# Designing a minibinder against a kinesin light chain

A methionine on one of the target's helices lies at the heart of this site, its flexible, nonpolar side chain met by two helices of the binder. The target is a kinesin light chain from Didymellaceae, possibly a single domain of it, and the binder has 86 residues. All structures and binding outcomes here are computed predictions, and none comes from an assay.

Target sequence: MVMGSKHVDTLTSMSNLALALQHQGKYKRAERLSQQSLDGFRETLGKQHPSTLTSMYNLAVVLQCQGRYEKSEELYRQSLRGKAEEIGWNHPSTLMGIDGLASVLQCQGKRAESEQLYRQFEK

Starting binder: MSRRERKRRARRVGRKYGRLFDRAYRRRDIRGLRRTVKQFLRALFALFDVSEDEQQFWLTNAGRLGSPARYRRFFRDLYRWYVEDQ

Folding the sequences together gives this model.
Amino acid sequence: MVMGSKHVDTLTSMSNLALALQHQGKYKRAERLSQQSLDGFRETLGKQHPSTLTSMYNLAVVLQCQGRYEKSEELYRQSLRGKAEEIGWNHPSTLMGIDGLASVLQCQGKRAESEQLYRQFEK
Amino acid sequence: MSRRERKRRARRVGRKYGRLFDRAYRRRDIRGLRRTVKQFLRALFALFDVSEDEQQFWLTNAGRLGSPARYRRFFRDLYRWYVEDQ
Repeated sequence: MVMGSKHVDTLTSMSNLALALQHQGKYKRAERLSQQSLDGFRETLGKQHPSTLTSMYNLAVVLQCQGRYEKSEELYRQSLRGKAEEIGWNHPSTLMGIDGLASVLQCQGKRAESEQLYRQFEK
Repeated sequence: MSRRERKRRARRVGRKYGRLFDRAYRRRDIRGLRRTVKQFLRALFALFDVSEDEQQFWLTNAGRLGSPARYRRFFRDLYRWYVEDQ
């Protein structure tokens, strides 16, 4: 297997395909590809790299669509923590992470926690 | 391009897509909201040299927000960051 920039290109292609599959409602296939891409980015670029954090978010979205809310919430929180540390709480990418976490909390019936999260970052 | 010129262009882009967004929002036009947010993103990508991976992430996830409230929140966050707060 080609290492370095070509390997990252392959992982990016896998991530893009997973996003396309997710849009088509092919969640099980999207999950498999998203997990492979996440694992590859984590090993190649590290846990805090933007691609790794984005892959966590994408996998969280796919799991949420499958109704797997506990694992989805865990990944949203990990991605959010990493983004907040790297680019701050006010960056739109970090705020999108907050929106994702709030969404999965609502799916779990944790309405009060979801509203508190939005209120905390409204300002 | 200078930071000041980038800010001026971002403000022009923000006014244009803000008007389009408000129109779609008043109509509860989900497709219009999605289209407007994606167009706004593409214009911002051109001004701020966003990587192709990040562009794909933004466009894909903006396409699935699903409700006017989530689109309004996201549009506001983009506007504050790229147009107002620089």

The methionine is target M96, initially contacted by binder F57, W58 and N61 from helix 3 and F74 from helix 4. Each candidate carries two swaps in the binder and is compared with the reference, the best design up to that point. Because the swaps come in pairs, an outcome belongs to both.

## R64L/R80L

Binder R64, in the loop between helices 3 and 4, rests against target V61, while R80 only grazes target E122. Versus the reference, R64L/R80L is predicted to bind far worse and is set aside. The candidate cannot be placed reliably on the target, so no contacts are available to explain the loss.

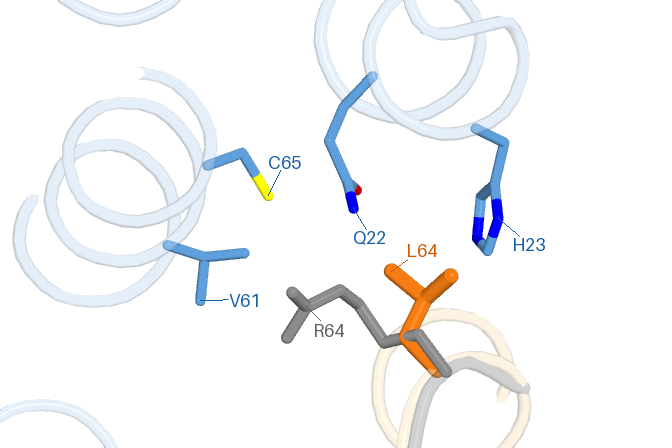
R64L laid onto the earlier design's pose, with the old side chain gray, the new one orange, and target Q22, H23, V61 and C65 blue. Each close-up shows one of several predicted models, with close polar atoms joined by dashes; the text counts only contacts that most of the models share.

## R64Y/F74M

Binder R64 again starts against target V61, and F74 against target M96. What R64Y/F74M produces is much tighter predicted binding, and it becomes the reference. Y64 lies against target L19, A20 and H23, while M74 keeps the contact with M96. The tyrosine ring may help by covering a new patch, and a flexible methionine may fit M96 better than a rigid ring does.

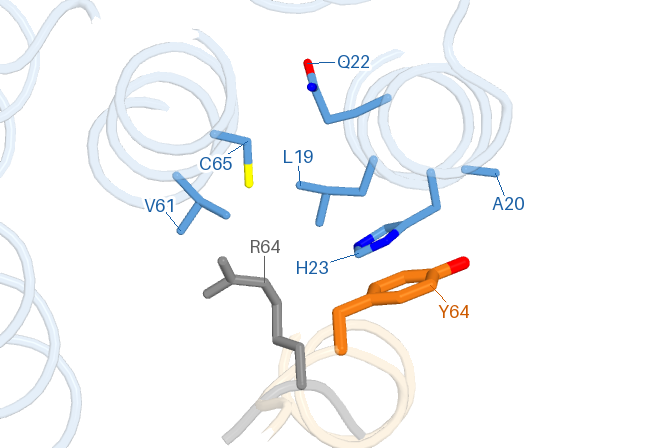
R64Y beside target L19, A20, H23 and V61.

## R73Q/M74F

Binder R73 forms a salt bridge with target D99 and both touches and hydrogen-bonds to target Y118; M74 meets target M96. For R73Q/M74F, the computed verdict is strongly unfavorable, and the reference stands. F74 still reaches M96, but Q73 has no lasting contact, and binder R70 also loses its bridge to D99. Leaving that acid without these partners is a plausible cost, though the restored phenylalanine may contribute.

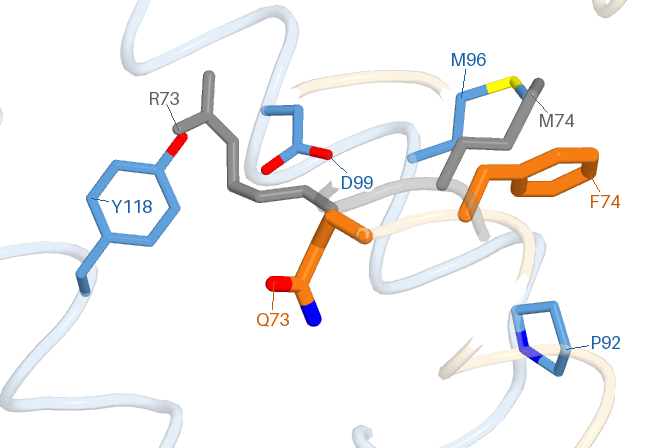
R73Q/M74F with target P92, M96, D99 and Y118.

## F57Y/R70F

Binder F57 sits against target T54, Y57 and M96, and R70 pairs with target D99. The binding outlook for F57Y/R70F is likely very negative, so neither swap is kept. No dependable pose emerges. Adding a hydroxyl to an enclosed ring or removing the charge opposite D99 could each be responsible.

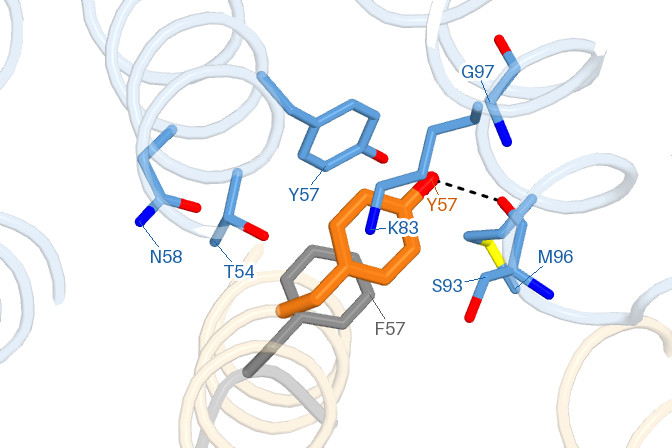
F57Y among target T54, Y57, K83, S93 and M96.

## R42H/W58L

Binder R42, on helix 2, has no regular contact with the target, whereas W58 covers target P92, S93 and M96. Against the reference, R42H/W58L is predicted to bind better, and both swaps carry forward. H42 stays out of contact and L58 only brushes P92 and S93, yet binder E54 now reaches target H91 and F57 reaches target K83. Removing the bulky indole may let helix 3 settle more closely.

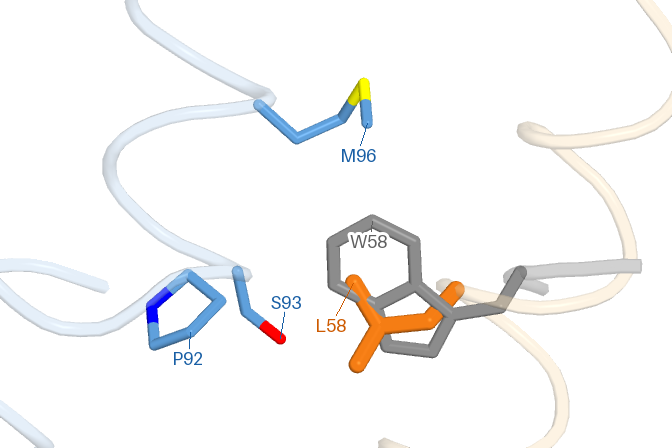
W58L next to target P92, S93 and M96.

## D53Y/N61F

Binder D53 touches target P50 and hydrogen-bonds to target S51 and T54; N61 lies against target Y57 and M96. D53Y/N61F yields much weaker predicted binding and is dropped. Y53 scarcely reaches S51 and T54, while F61 retains the old contacts and adds target D99. The lost hydrogen bonds may matter, and a nonpolar ring is a poor partner for a carboxylate.

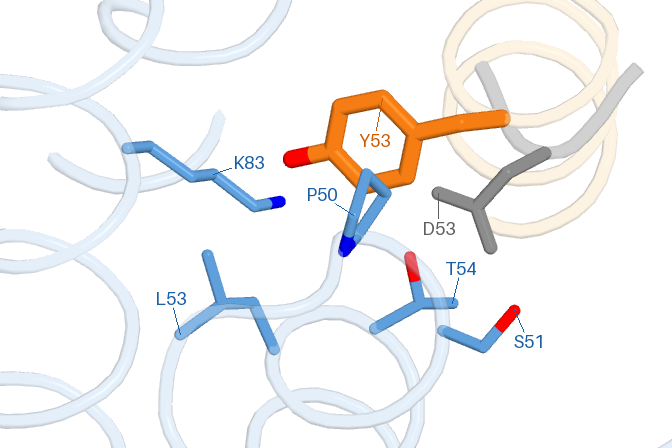
D53Y near target P50, S51 and T54.

## Y64R/D77N

In the current reference, binder Y64 leans on target H23 and D77 on target L95. For Y64R/D77N, the predicted verdict is favorable, making it the new reference. The restored R64 hydrogen-bonds to target Q22 and N58 and touches V61. N77 keeps L95 and gains a hydrogen bond to target E122, which binder R73 also contacts as it gives up D99. Replacing an acid with an amide probably eases repulsion from E122. Since arginine is back at 64, the earlier gain may have owed much to M74.

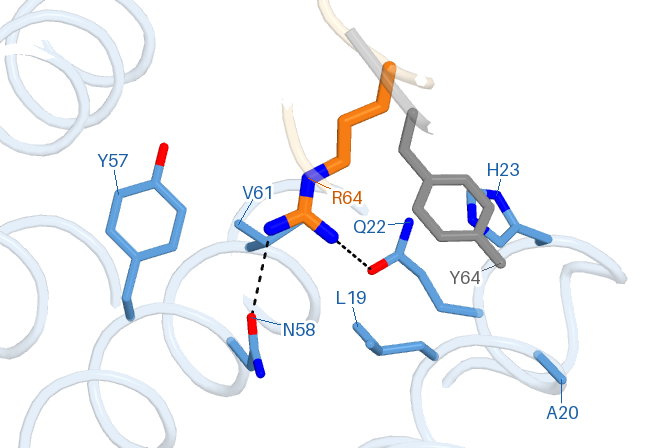
Y64R with target Q22, H23, N58 and V61.

## D53L/R70L

Binder D53 touches target P50 and hydrogen-bonds to S51, while R70 bridges to target D99. The outlook for D53L/R70L is likely negative for binding, and the reference is unchanged. L53 spreads across target T12, F41, S51 and T54, and L70 finds target Y118. This added nonpolar contact apparently fails to repay the lost hydrogen bond and salt bridge.

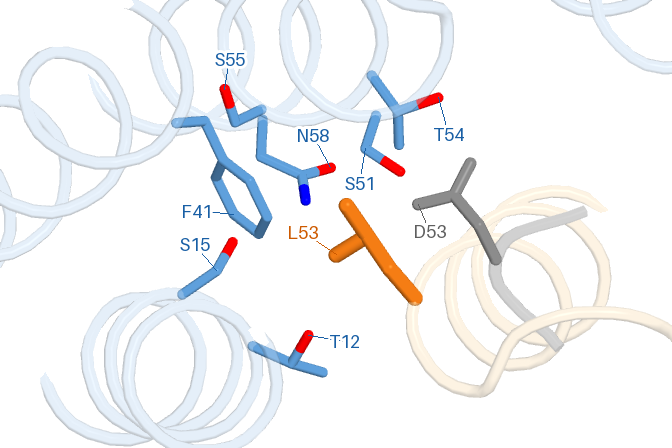
D53L among target T12, F41, S51 and T54.

## A69E/Q86N

Neither binder A69, on helix 4, nor the terminal Q86 engages the target consistently. A69E/Q86N is predicted to bind about as well as the reference, which is retained. Both new residues stay out of contact, which probably explains the tolerance, although binder R64 loses its hydrogen bond to target Q22.

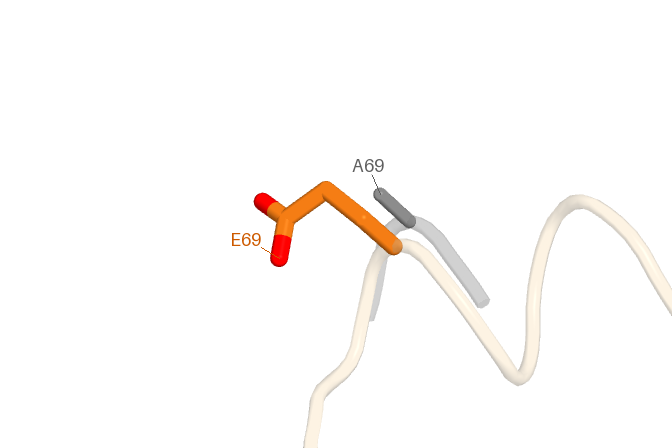
A69E, with no target residue close enough to be drawn.

## F57L/L65M

Binder F57 now touches target T54, Y57, K83, S93 and M96, and the loop residue L65 also meets M96. What F57L/L65M produces is much weaker computed binding, so it is discarded. M65 preserves its contact, but L57 holds only Y57 and S93, and binder R64 loses its bond to target N58. Leucine seems unable to span the surface that the ring covers.

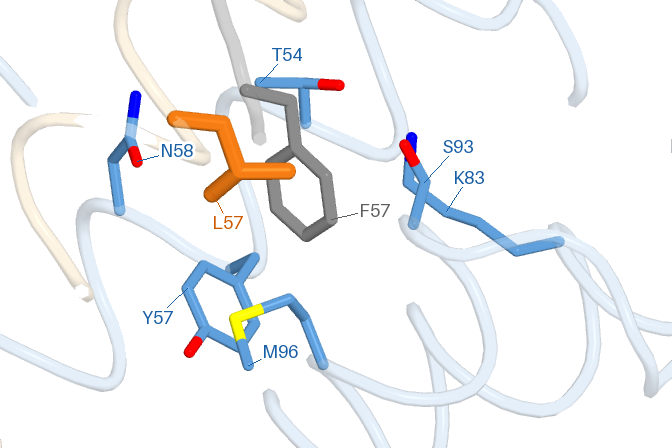
F57L among target T54, Y57, K83, S93 and M96.

## G66R/N77R

Binder G66 has no stable contact; N77 touches target L95 and hydrogen-bonds to target E122. The predicted verdict on G66R/N77R is unfavorable, and it is not adopted. R66 finds no partner, while R77 bonds to the L95 backbone and forms salt bridges with target D99 and E122. However, binder R70 loses D99 and L65 loses target M96. The new arginine may merely compete with its neighbors, and replacing glycine may strain the loop.

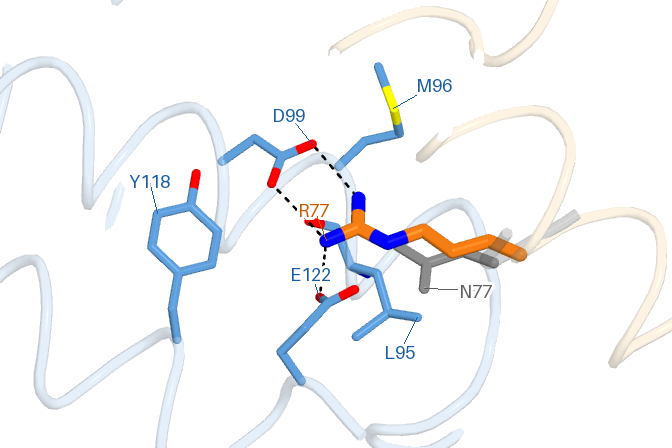
N77R with target L95, D99 and E122.

## R73A/R80I

Binder R73 lies along target Y118 and forms a salt bridge with E122, while R80 just reaches target K123. The binding outlook for R73A/R80I is likely very negative, leaving the reference in place. A73 makes only glancing contact with E122, and I80 has no steady partner. Binder R70 picks up a bridge to E122, but R64 loses its bonds to target Q22 and N58. Alanine probably lacks both the reach and the charge that suit position 73.

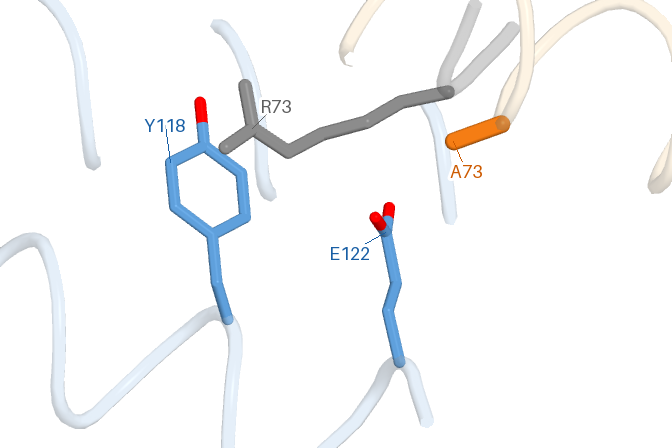
R73A facing target Y118 and E122.

## R64S/N77V

Binder R64 hydrogen-bonds to target Q22 and N58, and N77 to target E122. Versus the reference, R64S/N77V is expected to bind far worse and is rejected. S64 only skims target H23, while V77 lies against target P92, L95 and F121. Serine appears too short to reach arginine's partners, and valine's side chain cannot donate a hydrogen bond.

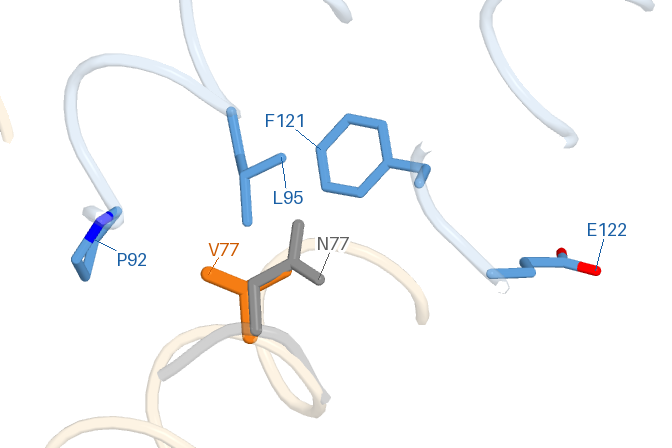
N77V with target P92, L95, F121 and E122.

## R70N/N77L

Binder R70 pairs with target D99, and N77 meets target L95 and E122. R70N/N77L gives much weaker predicted binding and goes no further. N70 is out of regular contact, and L77 keeps only L95. Binder R73 takes over D99, but R64 loses its bonds to target Q22 and N58. Both swaps remove a partner from a target acid, a likely source of the decline.

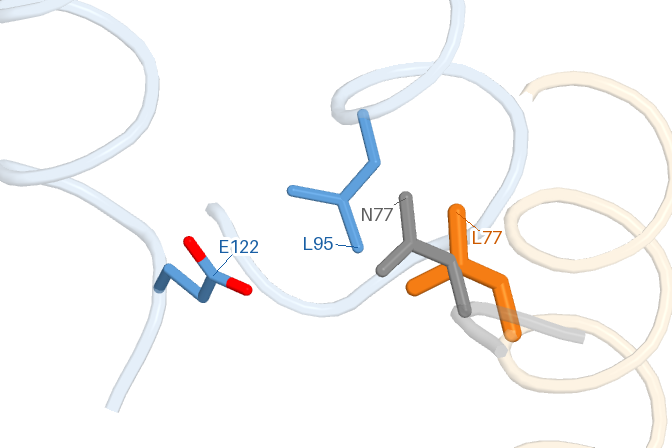
N77L beside target L95 and E122.

## L65R/L78W

Binder L65 touches target M96, and L78 touches target P92. For L65R/L78W, the computed verdict is unfavorable, so the reference holds. R65 makes no lasting contact and W78 still meets P92, while binder D53, E54 and T60 lose contact with target P50, H91 and L19, respectively. A charge suits the methionine poorly, and the larger ring may nudge helix 3 out of position.

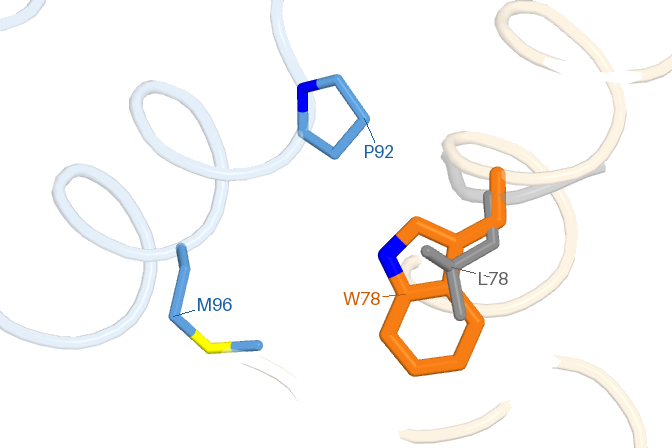
L78W next to target P92 and M96.

## L58R/N77L

Binder L58 rests on target P92, while N77 touches target L95 and hydrogen-bonds to E122. The outlook for L58R/N77L is likely very negative for binding, and neither swap survives. The binder shifts on the target: R58 has no steady partner, L77 meets L95 and target F121, and binder E54 leaves target H91. The pair seems to misplace both chemistries, putting charge by a proline and hydrocarbon by an acid.

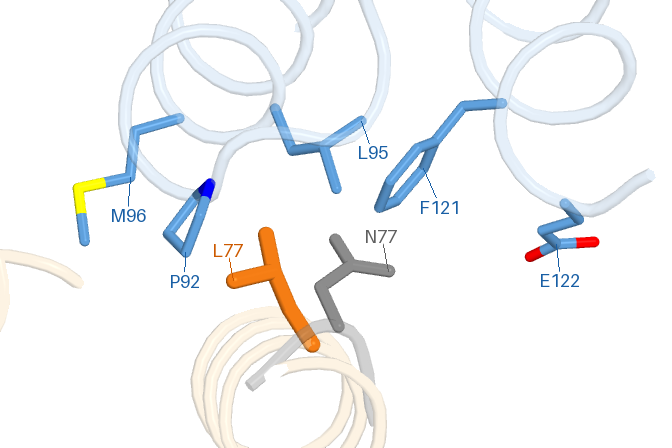
N77L among target P92, L95, F121 and E122.

## R73K/L78Y

Binder R73 contacts target Y118 and bridges to E122; L78 sits on target P92. Against the reference, R73K/L78Y is predicted to bind far worse and is set aside. K73 keeps Y118 but bridges to target D99 instead, and Y78 stays on P92. Binder E54 loses target H91, and binder E52 comes near the like-charged target D9. Positive charge alone may not suffice at 73, or the bulkier tyrosine may disturb the fit.

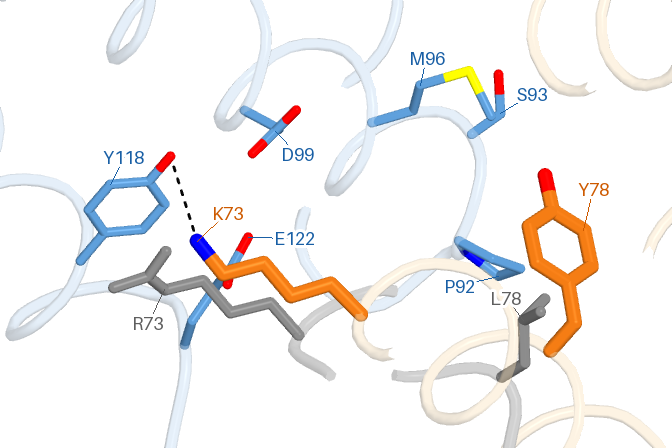
R73K/L78Y with target P92, D99, Y118 and E122.

## F57N/L78N

Binder F57 spans target T54, Y57, K83, S93 and M96, and L78 covers target P92. What F57N/L78N produces is much weaker predicted binding, and the reference remains. N57 retains only T54 and M96, while N78 still touches P92. Small amides probably cover less surface here and pay a price for being shielded from water.

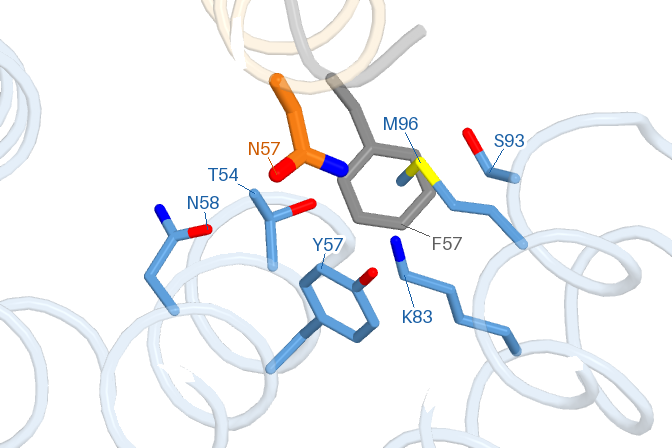
F57N among target T54, Y57, K83, S93 and M96.

## F57V/R70K

Binder F57 occupies the same patch beside target M96, and R70 bridges to target D99. The computed verdict on F57V/R70K is strongly unfavorable, so it is not kept. V57 touches target T54, Y57 and M96 but misses K83 and S93. K70 has no regular contact, and binder R73 steps in at D99. Each replacement keeps the general chemistry of the original but appears to lack its reach.

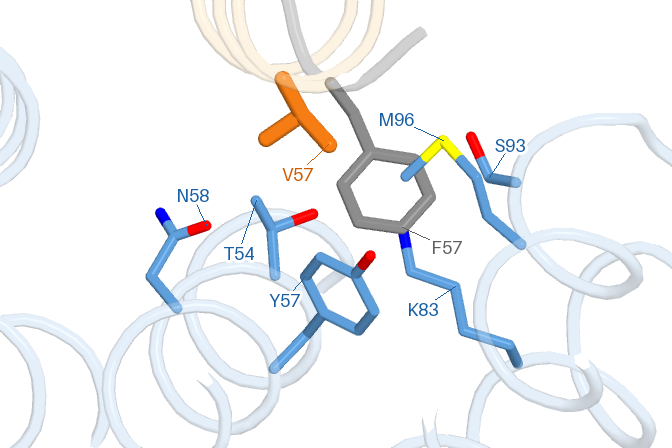
F57V among target T54, Y57, K83, S93 and M96.

## What the target favors in a binder

The best design is the reference established by Y64R/D77N. It differs from the start by R42H/W58L/F74M/D77N and is predicted to bind far better, with a confidently modelled interface.

Final binder: MSRRERKRRARRVGRKYGRLFDRAYRRRDIRGLRRTVKQFLHALFALFDVSEDEQQFLLTNAGRLGSPARYRRMFRNLYRWYVEDQ

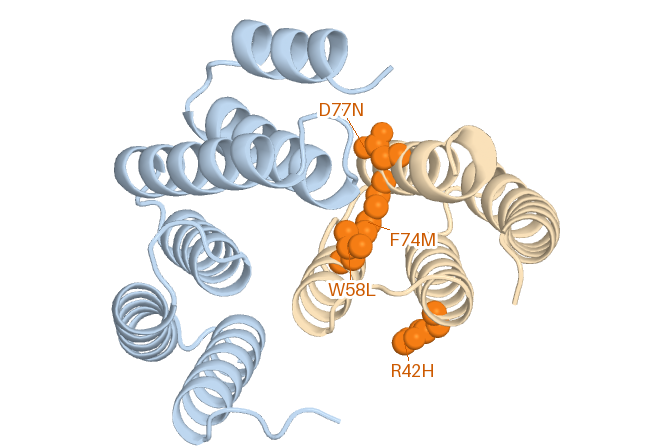
The final complex, with the target pale blue, the binder pale orange, and side chains that differ from the start as orange spheres.

The predictions favor a largely nonpolar center around target M96 and P92, formed by binder F57, L58, L65, M74 and L78. Phenylalanine appears best suited to 57, while the aliphatic residues at 58 and 74 each replace an aromatic one in an improved candidate. Binder W81 covers target N90, H91 and P92 and is never varied.

Around this center, the predictions favor polar side chains of the right length. Binder R70 pairs with target D99, R73 with target Y118 and E122, and neutral N77 with target L95 and E122. Binder D53 and N61 hydrogen-bond to target S51 and Y57, respectively. Position 64 seems to suit a large side chain with a polar end, either tyrosine or the arginine that reaches target Q22 and N58.

With the caution that no swap is tested alone, the predictions argue against shrinking or hydroxylating F57, placing arginine at 58 or 65, and enlarging L78. They also disfavor replacing R70 or R73, even with lysine, and trading the hydrogen bonds at 53 and 77 for nonpolar contact.